Engineer: The target is a ferritin-like domain-containing protein from Candidatus Bathyarchaeota: MPVAERLEMLSELEEKYAVELEREYRGYGNELVRELISSVMIDSKKHAGLYKAAAMIAKGKSLAITEEEYMVLEKNLELHIEKEKEMLEAVTQLMDEVEDKRIKKLLTIIYEDELMHHPFMTSFLELVLKRETITEQDIWDMLFRDLPTHGHVADPYVGKDYGP

The starting minibinder has 78 residues: SEEEDNGPDEGLSPEELRERQQRRAMRFNIKNQMKDLAILMEILRDLDREAGGKFDDAKRATRLLQRIYDRFEALLKQ

In silico complex, binder last:
């Protein structure tokens, strides 16, 4: 199957999950459960959007990025990278301070997400700063960055514990 | 399939190697989403246990997340 078609299928799947989760969200009376479901829903929406953008790029939609667009993207990426760094520091401190194992597990999810995003955003900023054509491999690196995460077989962080 | 993509790289063209790497990366991302779902389900089960098995919202949420987890798992096996 061509890459663009595979990306579109994944986008549609994630969007379907987001809609299902949004529908179920309204049916929960407990606020904690609603927030947990909401976190999954938002994550699915994020993935659906990224897969769709990648599919559009792979199909050769207009990728003529103007100098003005590069400048806006550069500024937004720099700001986002700085906020991710601040978030990683805050989450690390909270993980050290909290005792409840369930809170530590939630913080671990947040920490791993920010840890995965930081190198992705940094690599993307480097491409933007160079004003290079964004290639299919660059898209692949941005969406599916092979960064270590906990519990994955090919994960070089196997044996490192950032939380319970 | 994951088994085909984990076979020897010898004899593959640069295009075939790139496509193999892309499929591996895609499976890796799906597995990461499944890991997060599993953690959330563990939290929900623990909350239900703490409530003496009477936390209906936690039970329903767990079943929902399990369905999504299973759909991802089925996708990995294709």
């Amino acid at each position: 199957m061509p890459v663009a078609e595979r990306l579109e299928m994944l986008s549609e799947l994630e969007e379907k999950y987001a809609v299902e989760l949004e529908r179920e969200y309204r049916g929960y009376g407990n606020e904690l459960v609603r927030e947990l479901i909401s976190s999954v829903m938002i994550d699915s929406k994020k993935h659906a959007g990224l897969y769709k953008a990648a599919a559009m790029i792979a199909k050769g939609k207009s990728l003529a990025i103007t100098e003005e667009e590069y400048m806006v993207l550069e500024k937004n990426l720099e700001l986002h990278i700085e906020k991710e760094k601040e978030m990683l520091e805050a989450v690390t401190q909270l993980m050290d301070e909290v005792e409840d194992k369930r809170i530590k597990k939630l913080l671990t999810i947040i920490y791993e997400d920010e840890l995965m995003h930081h190198p992705f955003m940094t690599s993307f900023l480097e491409l933007v700063l160079k004003r290079e054509t964004i290639t299919e491999q660059d898209i692949w690196d941005m969406l599916f960055r092979d960064l270590p995460t906990h519990g994955h077989v090919a994960d070089p962080y196997v044996g490192k514990d950032y939380g319970p | 399939s994951e088994e085909e993509d984990n076979g020897p790289d010898e004899g593959l063209s640069p295009e075939e190697l790139r496509e193999r790497q892309q499929r591996r990366a895609m499976r890796f991302n799906i597995k990461n989403q499944m890991k997060d779902l599993a953690i959330l389900m563990e939290i929900l089960r623990d909350l239900d246990r703490e409530a003496g098995g009477k936390f209906d919202d936690a039970k329903r949420a767990t079943r929902l997340l399990q369905r999504i987890y299973d759909r991802f798992e089925a996708l990995l096996k294709q």

How does it sit?

Analyst: Its second helix runs from the target's W140 past H47 to R102, while its third lies along the target's Y17, L21 and Y28. All structures and binding changes here are computed, not measured.

Engineer: What happens with binder substitutions N to T at position 32, L to I at 47 and A to L at 61?

Analyst: Predicted affinity falls, and no reliable pose emerges. Binder A61 sits against target Y28 and I37, so leucine may crowd that spot.

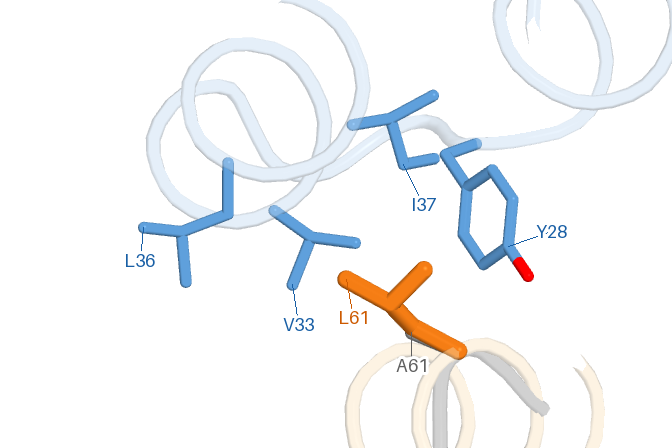
A to L at position 61, old side chain gray and new orange, with target Y28, V33, L36 and I37 in blue. Throughout, dashed lines are the polar contacts of just the one model drawn; the text goes by what most predictions agree on, which may be fewer bonds.

Engineer: F to Y at position 55, L to G at 64 and R to K at 71?

Analyst: This mutant's predicted affinity falls. Tyrosine adds a hydrogen bond to target N30, but glycine gives up packing around target L21, and lysine loses the salt bridge to target E20. Those losses may dominate.

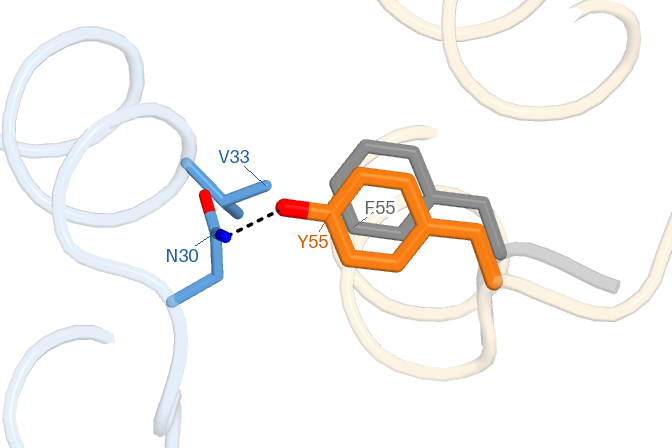
F to Y at position 55, with target N30 and V33.

Engineer: E to I at position 42, I to V at 43 and D to H at 57?

Analyst: Modelled affinity falls. Valine keeps its predecessor's partners, but binder position 42 loses its salt bridge to target K105. Histidine also drops aspartate's hydrogen bonds to the target backbone at G29 and N30, a loop that plausibly suits a compact acceptor.

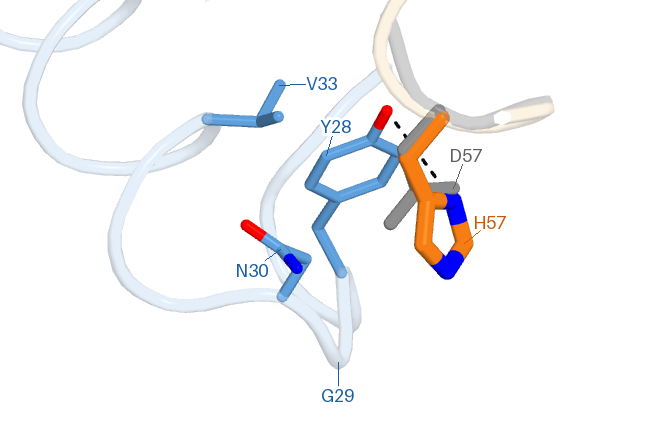
D to H at position 57, with target Y28, G29 and N30.

Engineer: E to W at position 42, E to D at 50 and A to F at 61?

Analyst: Affinity is predicted to fall. The bridge to target R102 survives, but the one to K105 goes, as do hydrogen bonds to the target backbone from G27 to G29. Bulky phenylalanine may push that loop away.

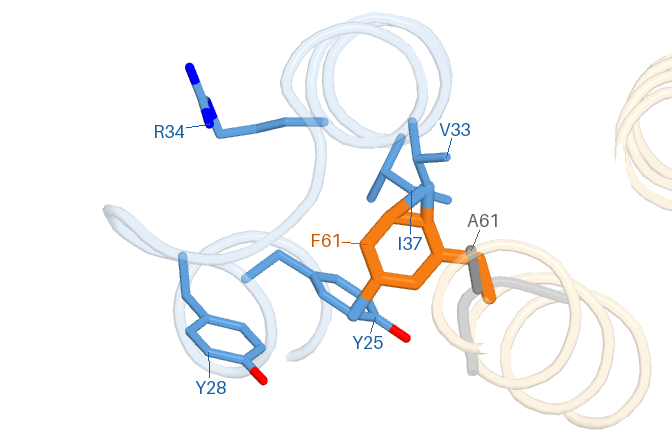
A to F at position 61, with target Y28, V33 and I37.

Engineer: R to E at position 18, K to R at 31 and D to F at 57?

Analyst: Predicted affinity falls, with no dependable pose to interpret. Phenylalanine's side chain cannot reproduce binder D57's hydrogen bonds, which may contribute.

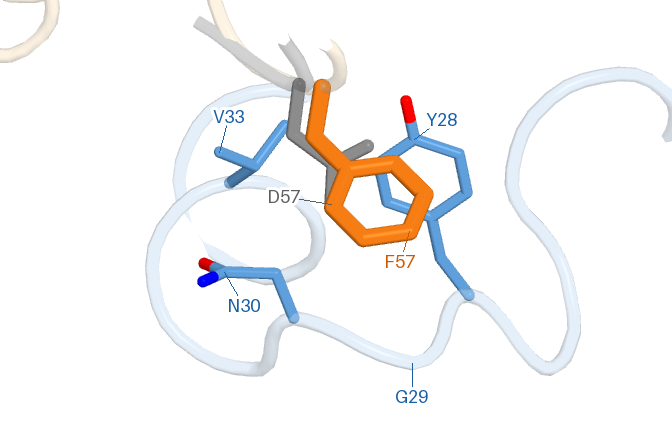
D to F at position 57, with target G29 and N30.

Engineer: N to S at position 29, Q to E at 33 and L to A at 64?

Analyst: Predicted affinity holds about level, so the start remains the incumbent. Serine keeps the hydrogen bond to target Y51, while alanine packs less. Glutamate bonds to target H47 and Y51, perhaps offsetting repulsion from target E14 and D43.

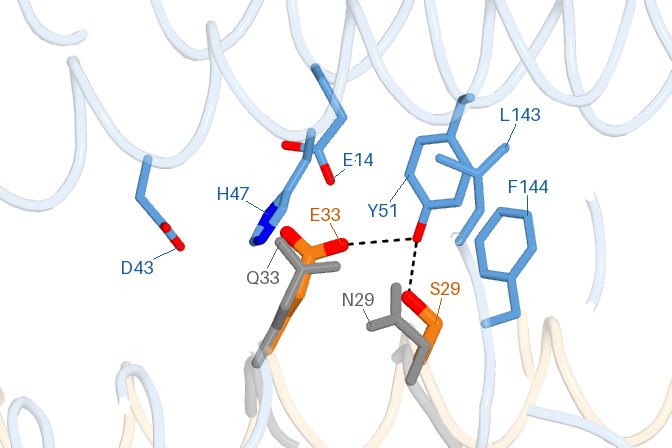
Q to E at position 33 and N to S at 29, with target H47 and Y51.

Engineer: M to I at position 26, Q to Y at 33 and I to M at 68?

Analyst: Predicted affinity rises sharply, making this the incumbent. Tyrosine packs against target E14, D43 and H47 and hydrogen-bonds to S44 and the V40 backbone, suggesting that a neutral, polar ring suits this acidic site. Isoleucine meets target L7, and methionine reaches target V40. The pose also shifts, taking binder D36 from beside target E112 into a salt bridge with target R145. No substitution can take sole credit.

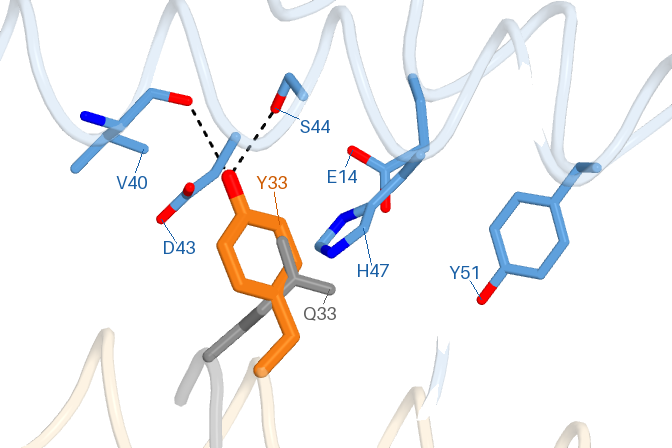
Q to Y at position 33, with target E14, V40, S44 and H47.

Engineer: On that incumbent, Q to L at position 21, L to R at 47 and F to N at 55?

Analyst: Modelled affinity rises, and all three carry forward. Leucine rests against target Y157. Position 47 trades target I103 for L32 and L94, presumably using arginine's long hydrocarbon stem. Nearby binder I39, I43 and L44 gain hydrophobic contacts, perhaps outweighing asparagine's looser fit at target N30 and V33.

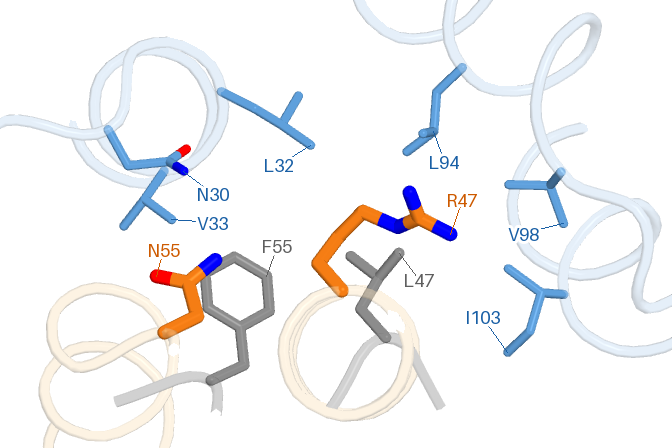
L to R at position 47 and F to N at 55, with target N30, L32 and L94.

Engineer: R to M at position 18, L to I at 21 and R to Q at 60?

Analyst: Against the new incumbent, predicted affinity falls steeply. The pose moves, and salt bridges to target E136 and E24 vanish along with packing against Y157. Neutral side chains probably serve those acids poorly.

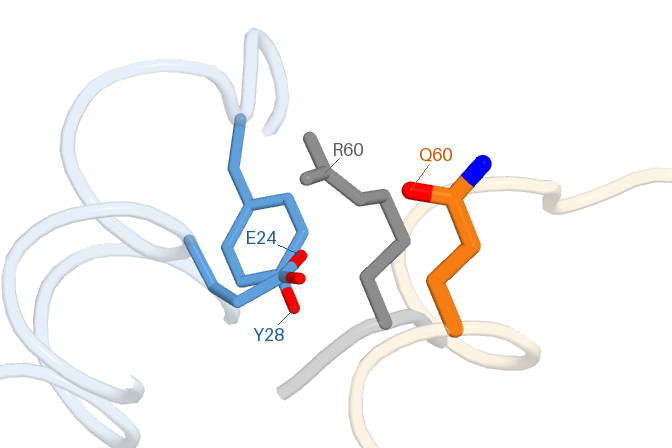
R to Q at position 60, with target E24 and Y28.

Engineer: N to L at position 29, Y to E at 33 and R to L at 47?

Analyst: There is a large fall in predicted affinity. The binder shifts, losing hydrogen bonds to target Y51, S44 and V40 and contact with L94. Glutamate, tolerated earlier in place of glutamine, now replaces a ring that likely offers more.

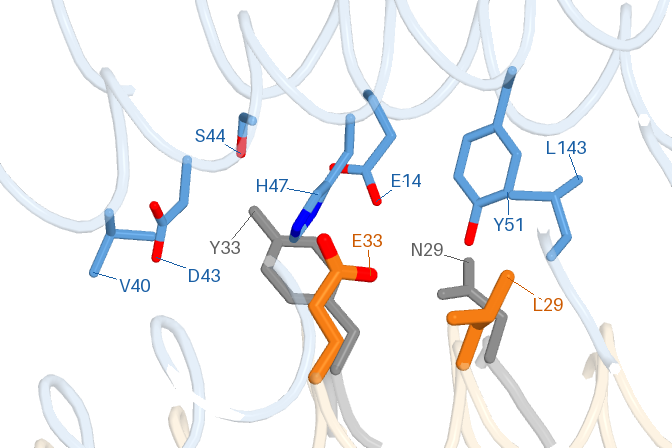
Y to E at position 33 and N to L at 29, with target E14, S44 and Y51.

Engineer: R to Y at position 18, R to F at 67 and F to H at 72?

Analyst: Computed affinity falls sharply, and the placement is uncertain. The incumbent's arginines pair with target E136 and E20, and its phenylalanine covers target L13 and Y17. Losing any of these could matter.

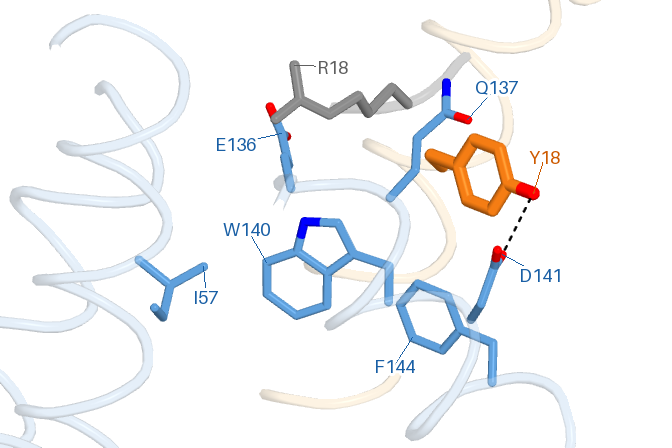
R to Y at position 18, with target E136 and W140.

Engineer: L to V at position 21, R to K at 23 and R to K at 47?

Analyst: Predicted affinity falls a long way, conservative as these substitutions are. Contacts with target Y157, V3 and L94 disappear, as do salt bridges elsewhere. Each replacement is shorter, so reach may matter.

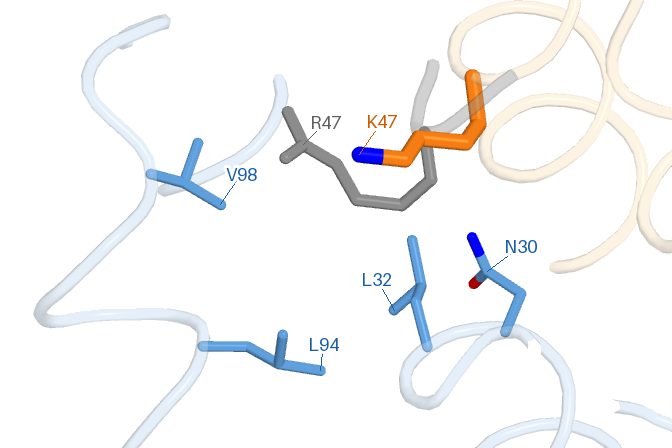
R to K at position 47, with target L32 and L94.

Engineer: D to L at position 57, A to T at 61 and R to E at 71?

Analyst: A steep fall in affinity is predicted. Glutamate gains a bridge to target K16, but the pose shifts and hydrogen bonds to target Y28, G29 and N30 go, again implicating that loop.

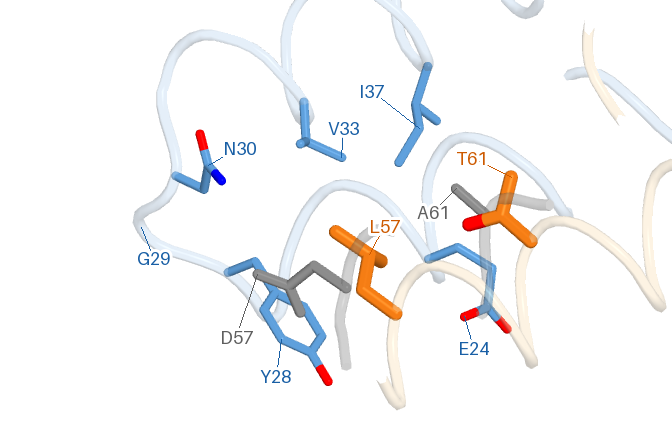
D to L at position 57 and A to T at 61, with target Y28, G29 and N30.

Engineer: F to M at position 28, D to Y at 57 and M to N at 68?

Analyst: Predicted affinity falls heavily, leaving no trustworthy pose. Possible causes include removing the loop-binding aspartate and placing polar asparagine where methionine meets target Y17 and L21.

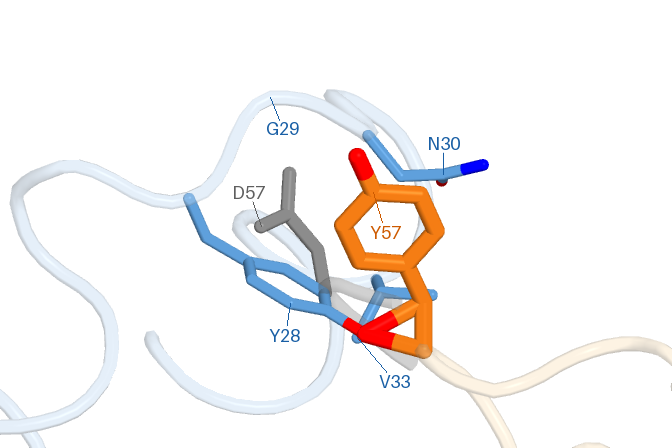
D to Y at position 57, with target Y28, G29 and N30.

Engineer: K to N at position 35, R to Y at 67 and R to V at 71?

Analyst: Modelled affinity falls. Tyrosine and valine both lie against target Y17, but that may not repay the lost salt bridge between binder R67 and target E20.

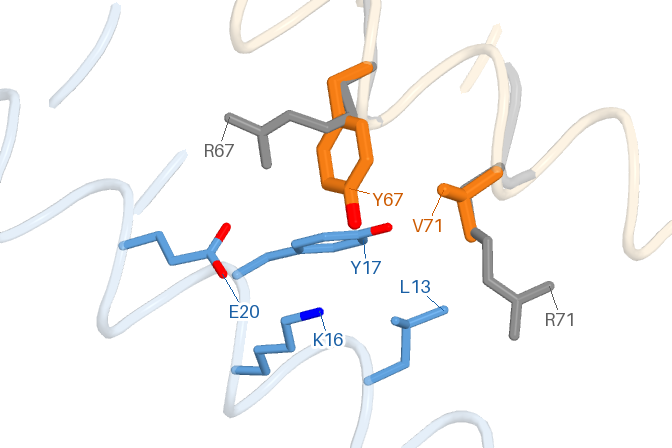
R to V at position 71 and R to Y at 67, with target Y17 and E20.

Engineer: A to M at position 25, N to L at 29 and L to A at 75?

Analyst: Predicted affinity falls greatly. Leucine loses the hydrogen bond to target Y51, and alanine loses packing against target M9. Methionine's bulk beside target W140 may drive the accompanying shift in pose.

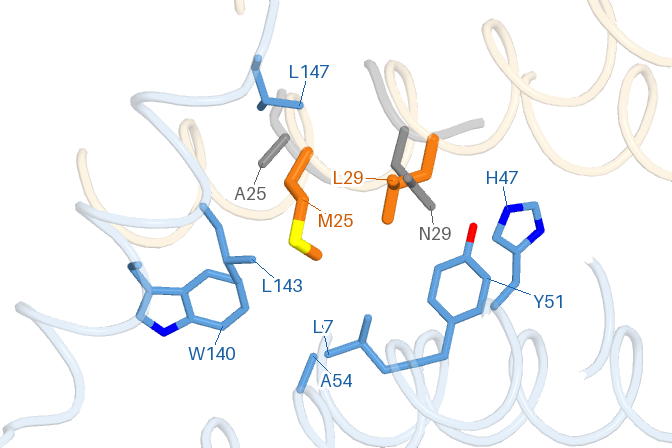
A to M at position 25 and N to L at 29, with target Y51 and W140.

Engineer: Which design is best overall?

Analyst: The incumbent carrying L21, I26, Y33, R47, N55 and M68, with a confidently modelled interface and predicted affinity far above the start: SEEEDNGPDEGLSPEELRERLQRRAIRFNIKNYMKDLAILMEILRDRDREAGGKNDDAKRATRLLQRMYDRFEALLKQ

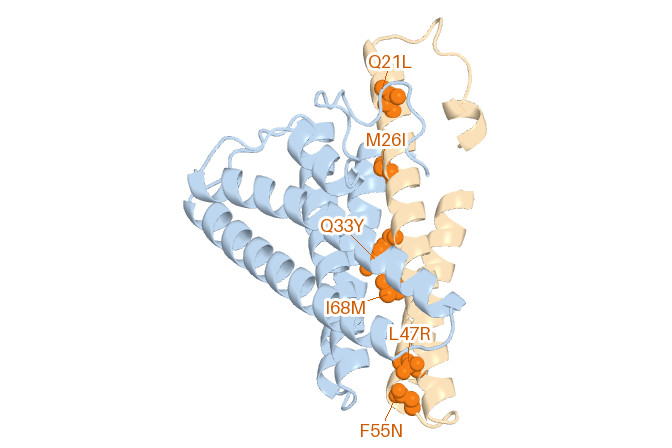
The final complex, target pale blue and binder pale orange, with substituted side chains as orange spheres.

Engineer: What does this target want from a binder?

Analyst: Substitutions come in groups, so individual preferences are inferences. On the binder's second helix, the predictions favor hydrophobic residues at 21 and 26 against target Y157 and W140, a small hydrogen-bonding residue at 29 for target Y51, tyrosine at 33 reaching target S44, and a long arginine at 47 against target L32 and L94.

On the third, they favor aspartate at 57 and a small alanine at 61 beside the target's Y28 to N30 loop, with nonpolar residues at 68 and 72 over target Y17. Binder arginines at 18, 60 and 67 pair with target E136, E24 and E20. The predictions disfavor neutralizing those arginines, shortening 21 and 47, putting leucine at 29, replacing the aspartate at 57 or adding bulk at 61.